# Mutating a nanobody against RecU

The target is the bacterial Holliday junction resolvase RecU.

Target sequence: MVQDVRGKQLEKQIDHLIKWIDSIGYHGHKNHPKRLNDGKYIEGEPFDFEIFTPSYKCCFDTKECKSNRWSLENAKPHQVDYLKKCKNCGLDAFFLVYFFNYKRLVKFDVDLIIECLSNDVSSLGVDDGKEWKEIYDIKNKGKY

Starting nanobody, numbered sequentially rather than by an antibody scheme: EVQLVESGGGLVQAGGSLRLSCVASGITSRRGTMAWYRQPPGNERDWVATISRKTTTYADSVKGRFTVSRDNAKNTLYLQMNSLEPEDTATYYCWDAKHVIWGQGTLVTVSS

Modelled complex:
Amino acid sequence: MVQDVRGKQLEKQIDHLIKWIDSIGYHGHKNHPKRLNDGKYIEGEPFDFEIFTPSYKCCFDTKECKSNRWSLENAKPHQVDYLKKCKNCGLDAFFLVYFFNYKRLVKFDVDLIIECLSNDVSSLGVDDGKEWKEIYDIKNKGKY
Amino acid sequence: EVQLVESGGGLVQAGGSLRLSCVASGITSRRGTMAWYRQPPGNERDWVATISRKTTTYADSVKGRFTVSRDNAKNTLYLQMNSLEPEDTATYYCWDAKHVIWGQGTLVTVSS
């Protein structure tokens, strides 16, 4: 059930999943991060990912959290804007956060993030999000 | 129908100051997260400053020179820019977290 995900390993595991989705005839895509001119804003930005199958369509950003709570400073405006546009188009749109202290992968819907930022909530814990259950059906059907 | 309209841009000599405004229409009070970004000519949009209910944060390149503030009674976000440098030349945009919207931008040109 729980993957052994460590830091840069989350990105590698998502890379493998994306390639596998593509190999079984569906759409898995990794968008490369953009760089801003001041060099700091996008430097170290997580990659944007897309998965489109007949039963599930999503876009998400990956994040890593070495604290007990994920700071919403790391939900940058341009990432939120992108994910909200995806959500408006009917995609499941979220931040996918790996919490090292709990060895948990947690899905935070973009609308939850927007609500939190609007109400001056500065961070989220593992119990504030959901398990990414939608991917399990795809893995099982495709024998991943 | 929420809109953000930036104003206060223009041509200014290096070392000068400008105060940008971002007026939010259709909103009565703002206490959530808002931000300023800028897009230098020919470049991508860079983060400048963020204001939330409890904190303000700044990009290293503007810290100590720029101050973000807001007037909730006027639904207006401000960016006070002091000691301007030619590198500050850009179109400045405000962003609102609640409605996930950008303004149209206001151009700042800093001449040497």

All structures and binding outcomes here are computed predictions, not measurements.

## Round 1

Q: R53N replaces a positive arginine in the binder's CDR2 loop with a neutral asparagine. The starting design has no reliable pose on RecU, so its contacts are unknown. Could this mutation boost affinity?

A: No, predicted binding stays about level, and we keep the starting design. The variant's placement is also uncertain.

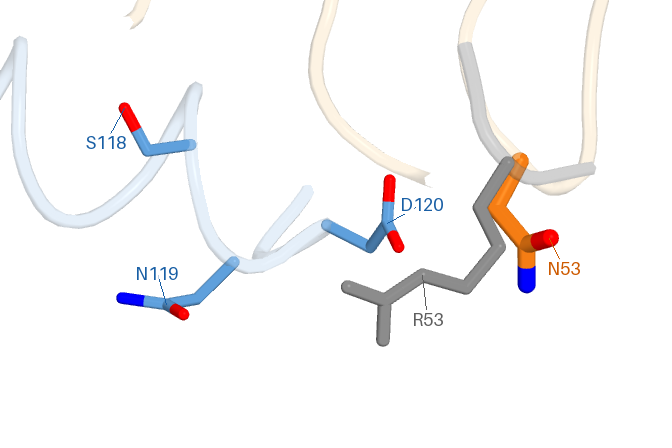
R53N near target S118, N119 and D120, with the old side chain gray, the new one orange and target residues blue. Only one of the repeated predictions is pictured each time, with dashes for its possible hydrogen bonds; the text counts only contacts that most of the models share.

## Round 2

Q: G32A+S52T+R53Y+K54Y adds a methyl group in CDR1 and another in CDR2, and turns two positive CDR2 residues into tyrosines. Is it an upgrade over the best design so far?

A: No, it's a predicted downgrade. No trustworthy pose emerges to explain why.

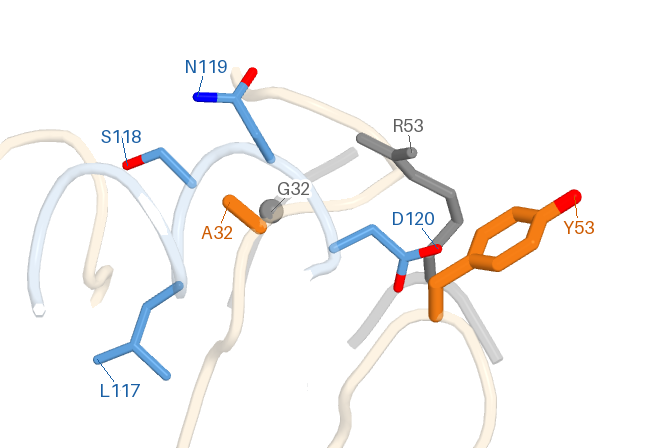
R53Y and G32A, with target L117, S118, N119 and D120.

## Round 3

Q: G32L+R53F+K98R+V100I makes CDR1 and CDR2 greasier, with conservative swaps in CDR3. Does it weaken the interaction?

A: Yes, the modelled interaction weakens. Hydrophobic side chains generally need a matching surface to bury against, and we cannot tell whether these find one.

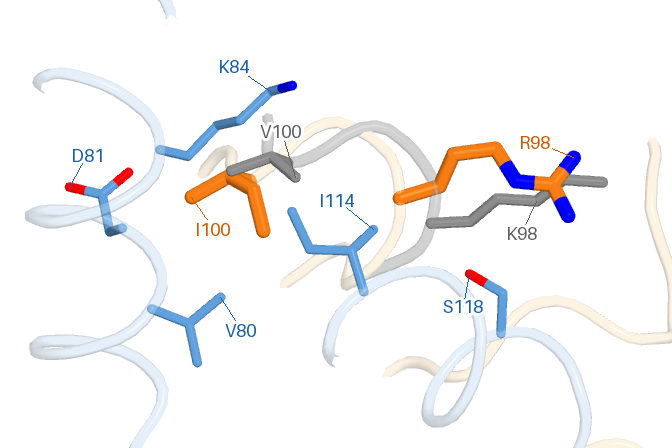
V100I and K98R, with target V80, D81, K84, I114 and S118.

## Round 4

Q: G32N+R53I+K54R+V100I puts an amide in CDR1 and isoleucines in CDR2 and CDR3, keeping position 54 positive. Could it boost affinity?

A: No, it is expected to reduce binding. V100I has now been in two losing sets, but it is never tested alone, so we cannot blame it.

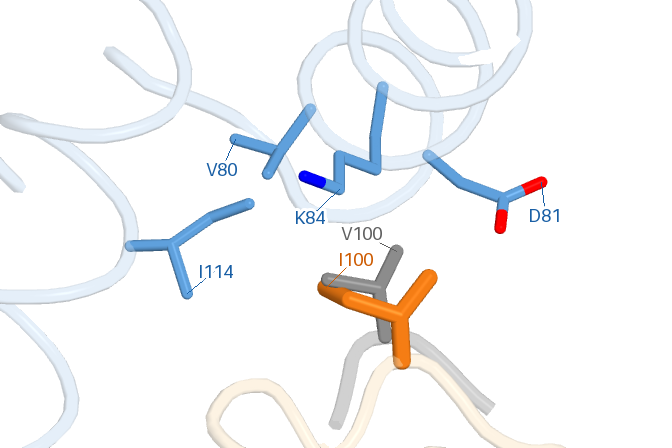
V100I, with target V80, D81, K84 and I114.

## Round 5

Q: G32Q+S52G+R53M+A59S removes a flexible glycine from CDR1, while CDR2 gains one, loses a charge and takes a serine at 59. Is this an upgrade?

A: No, it's a computed downgrade. The binder's position remains unresolved, and so does the cause.

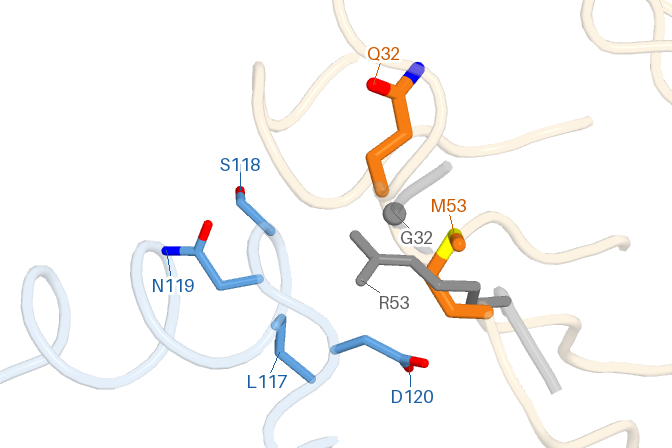
R53M and G32Q, with target L117, S118, N119 and D120.

## Round 6

Q: W95L trades a CDR3 tryptophan for the smaller leucine. Does it weaken the interaction?

A: Yes, predicted binding weakens. This mutation stands alone, so we can infer that tryptophan's broad ring or its hydrogen-bond donor matters, although no dependable contacts show how.

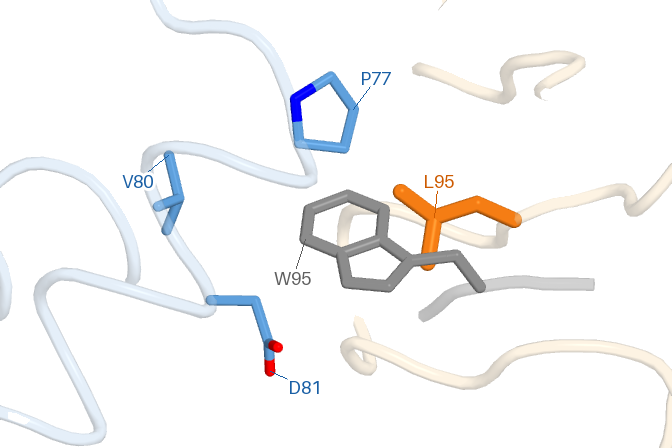
W95L, with target P77, V80 and D81.

## Round 7

Q: G32N+T33D+A59P+V100T makes CDR1 and CDR3 more polar and puts a rigid proline in CDR2. Could it boost affinity?

A: No, modelled binding drops. Without a credible pose, the new charge, the proline and the other swaps all remain suspects.

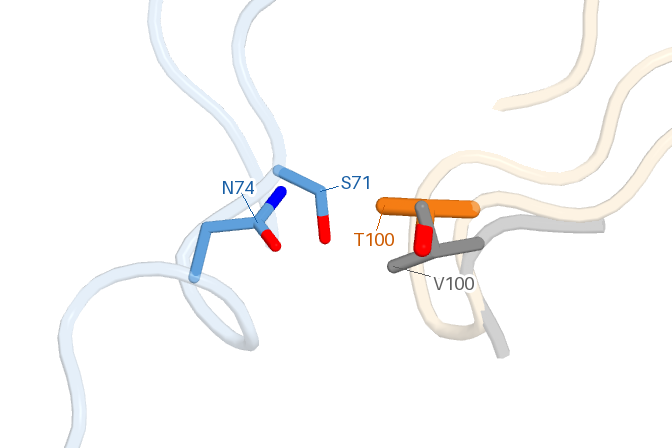
V100T near target S71 and N74, with the old binder laid onto the new pose.

## Round 8

Q: T33D+R53Y+W95F+K98L adds an acid, removes two positive charges and shrinks the ring at binder position 95. Is it an upgrade?

A: No, the prediction is a downgrade. Losing W95 may contribute, as round 6 suggests, but there are no firm contacts to check.

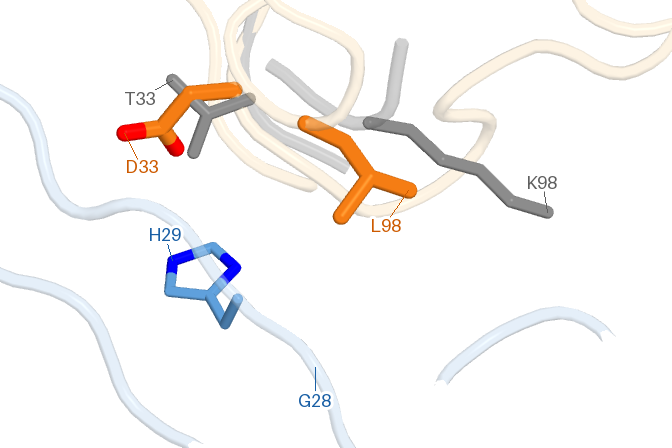
K98L and T33D near target G28 and H29, with the old binder laid onto the new pose.

## Round 9

Q: G32L+T33A+S52Y+A59K makes CDR1 less polar and gives CDR2 a bulky ring and a lysine. Does it weaken the interaction?

A: Yes, the computed interaction weakens. The docking is again too uncertain to offer a reason.

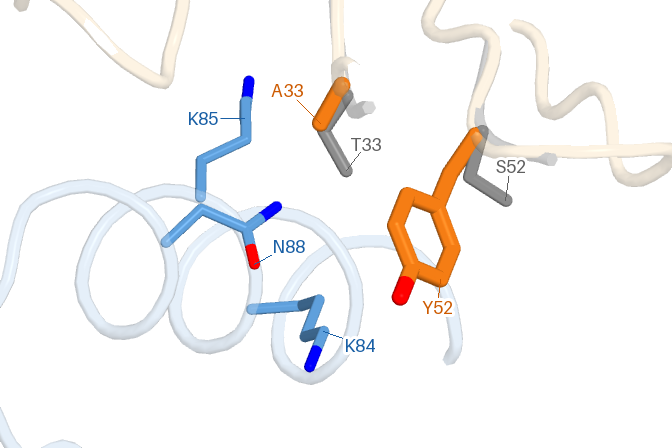
S52Y and T33A near target K84, K85 and N88, with the old binder laid onto the new pose.

## Round 10

Q: A97R replaces a small CDR3 alanine with a long, positive arginine. Could it boost affinity?

A: No, predicted binding falls. This position may prefer something small or nonpolar, though we cannot separate size from charge.

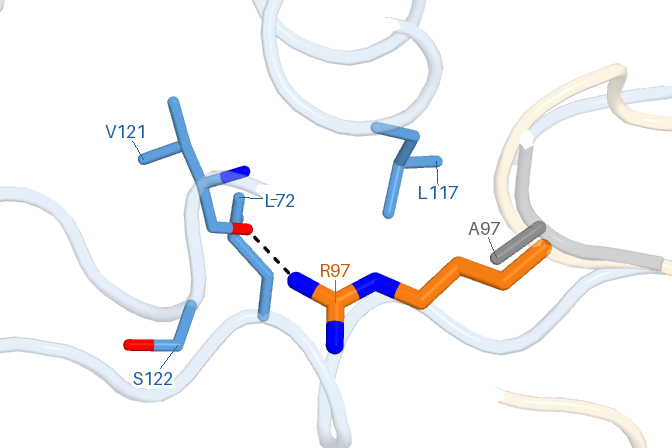
A97R near target L72, L117, V121 and S122, with the old binder laid onto the new pose.

## Round 11

Q: T33M+K54R+W95L+V100K puts methionine in CDR1, arginine in CDR2, and leucine and lysine in CDR3. Is it an upgrade over the best design so far, still the starting sequence?

A: No, it's a modelled downgrade, with no settled pose. W95L is unfavorable alone, so it plausibly contributes here.

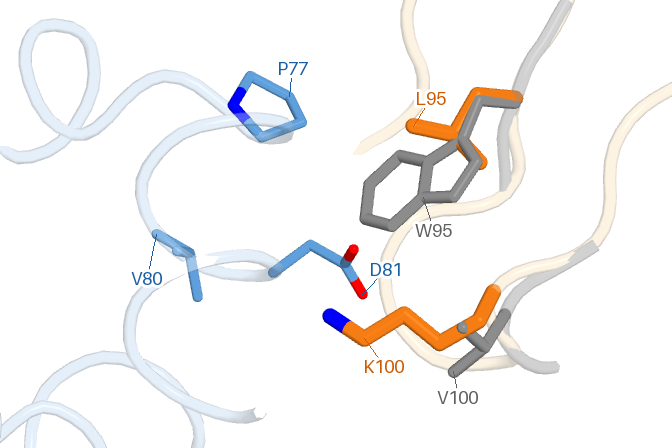
V100K and W95L near target P77, V80 and D81, with the old binder laid onto the new pose.

## Round 12

Q: T33Y+T55Y+T57K+K98Y places a tyrosine in each CDR and a lysine in CDR2, replacing residues whose contacts are unknown. Does it weaken the interaction?

A: No, the predicted interaction tightens, and we carry all four mutations forward. Now we have a pose to read. Binder Y33 rests against target L117, and binder Y98 against target S118. Binder K57 forms a salt bridge with target E73, while Y55 finds no consistent partner.

Tyrosine reaches farther than threonine and offers a flat face, which may suit this helical stretch of RecU. The charge pairing may help too, but no single mutation can claim the gain.

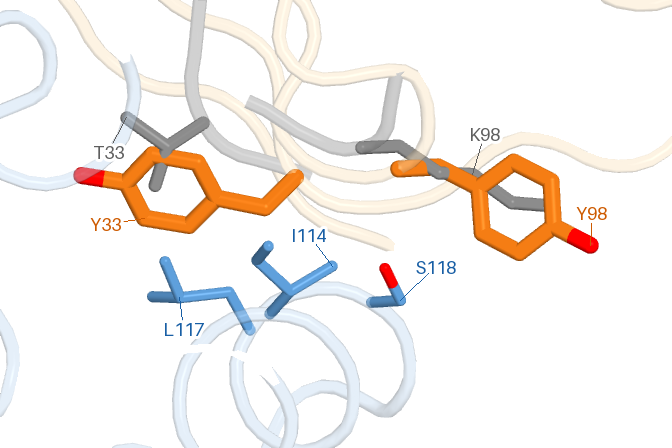
K98Y and T33Y, with target I114, L117 and S118.

## Round 13

Q: Consider R53F+W95R+A97G+I101F. Binder R53 lies against target D120, with a salt bridge and a backbone hydrogen bond. Binder W95 covers target P77, V80 and L117 and hydrogen-bonds to D81. Binder A97 also meets L117, while I101 has no stable contact. Could these mutations boost affinity?

A: No, predicted binding falls sharply, and the pose becomes unreliable. Phenylalanine cannot form a salt bridge, arginine is a poor substitute for tryptophan on a nonpolar patch, and glycine lacks alanine's methyl group. Any of these losses could contribute.

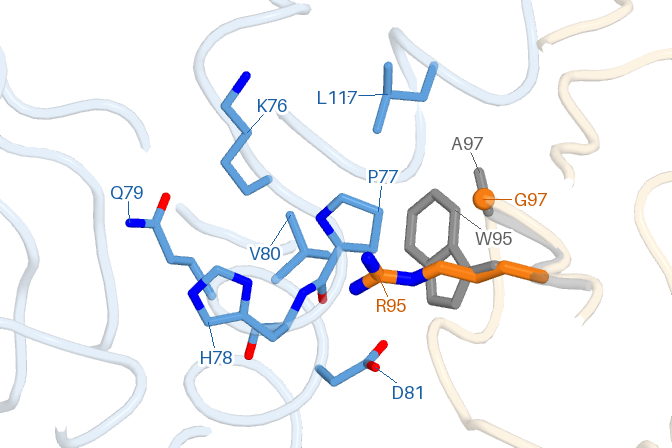
W95R and A97G near target P77, V80, D81 and L117, with the variant laid onto the earlier design's pose.

## Round 14

Q: Take G32Y+S52G+Y98S+V100Y, again on the round 12 design. Binder G32 grazes target S118, and binder Y98 leans on it. Binder S52 hydrogen-bonds to target D120, and binder V100 nestles among target V80, D81, K84 and I114. Is this an upgrade?

A: No, it's a large predicted downgrade, leaving no convincing pose. S52G removes a hydrogen-bonding hydroxyl, Y98S removes a ring, and tyrosines at 32 and 100 may be too big for the space. We cannot tell which matters most.

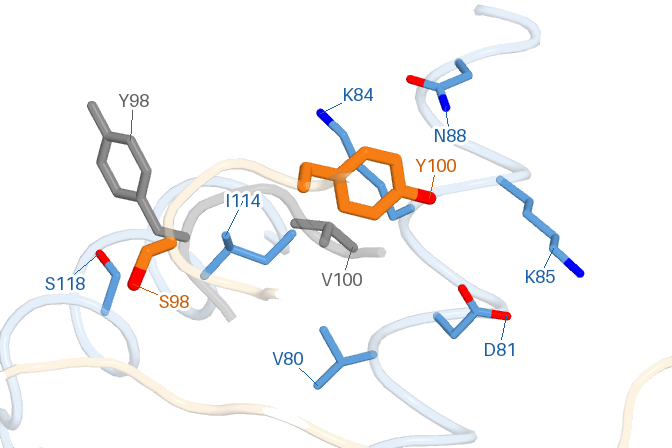
V100Y and Y98S, with target V80, D81, K84, I114 and S118.

## Round 15

Q: Consider R31L+Y98K+H99Y+V100G. Binder R31 in CDR1 and H99 in CDR3 have no lasting contacts. Binder Y98 still meets target S118, and binder V100 sits among target V80, D81, K84 and I114. Does this set weaken the interaction?

A: No, the modelled interaction tightens, and this becomes the best design so far. The pose shifts. Binder K98 and Y99 make backbone hydrogen bonds to target K84 and N88 respectively, while G100 only brushes target D81, K84, K85 and N88.

Elsewhere, binder Y33 and R53 settle against target S118, with Y33 adding a backbone hydrogen bond. In exchange, R53 loses its salt bridge and backbone hydrogen bond to target D120, and binder Y37 leaves target P77. Glycine may let CDR3 lie differently along the helix, but that is an inference from four simultaneous mutations.

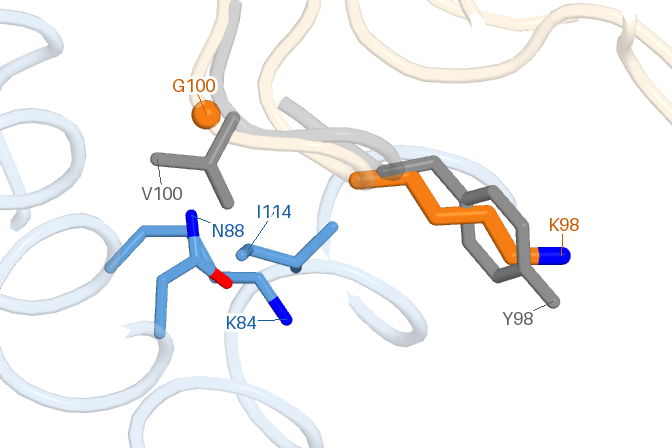
V100G and Y98K near target K84, N88 and I114, with the old binder laid onto the new pose.

## Round 16

Q: T56A trims a CDR2 threonine that has no persistent contact with RecU. Could it boost affinity?

A: Yes, it is predicted to boost binding, and we keep it. A56 makes no stable contact either, and binder K54 loses a backbone hydrogen bond to target D120. The contacts do not explain the gain, though a change in the loop's preferred shape is possible.

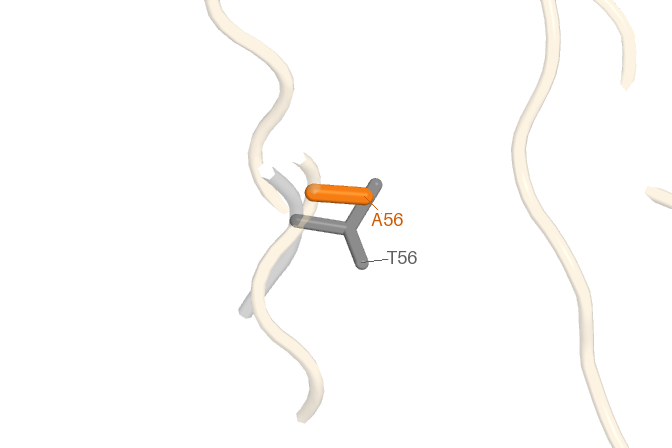
T56A, with no target residue close enough to draw.

## What RecU wants from a binder

The best design overall comes from round 16 and carries R31L+T33Y+T55Y+T56A+T57K+H99Y+V100G, with position 98 back to its original lysine. It is predicted to bind far better than the start, through a confidently modelled interface.

Final sequence: EVQLVESGGGLVQAGGSLRLSCVASGITSRLGYMAWYRQPPGNERDWVATISRKYAKYADSVKGRFTVSRDNAKNTLYLQMNSLEPEDTATYYCWDAKYGIWGQGTLVTVSS

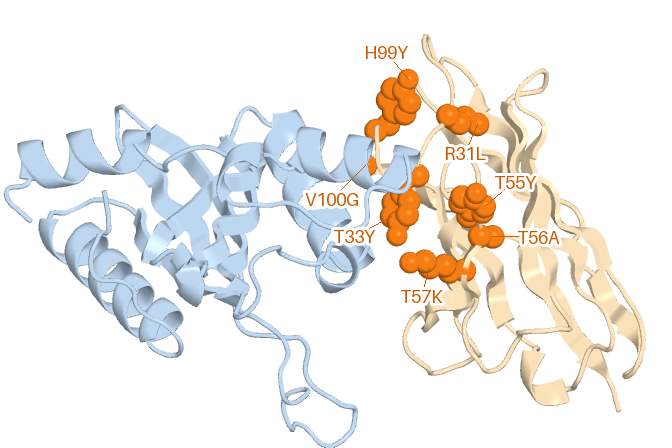
The final complex, with the target pale blue, the binder pale orange and side chains that differ from the start as orange spheres.

Around target P77, V80 and D81, the predictions favor large aromatics that can donate a hydrogen bond. Binder W95 covers this patch, and both it and framework W102 hydrogen-bond to D81. The small binder A97 fits against target I114. Binder K98 and Y99 reach target K84 and N88 through backbone hydrogen bonds, so loop shape, perhaps helped by G100, may matter more there than side-chain identity.

Around target L117 to D120, the predictions favor aromatic packing mixed with polar partners. Binder Y33 lies on L117 and S118, Y55 now rests on D120, and the small S52 hydrogen-bonds to D120. Binder R53 hydrogen-bonds to target N119 and, backbone to backbone, to S118. Opposite charges pair binder R53 with target E115 and framework E44 with target K34, while the earlier salt bridge from binder K57 is absent from the final interface.

The predictions argue most directly against leucine at binder position 95 and arginine at 97. More tentatively, since these changes come only in groups, they discourage bulky rings at 32 and 100 and stripping the polar side chains from 52 and 53.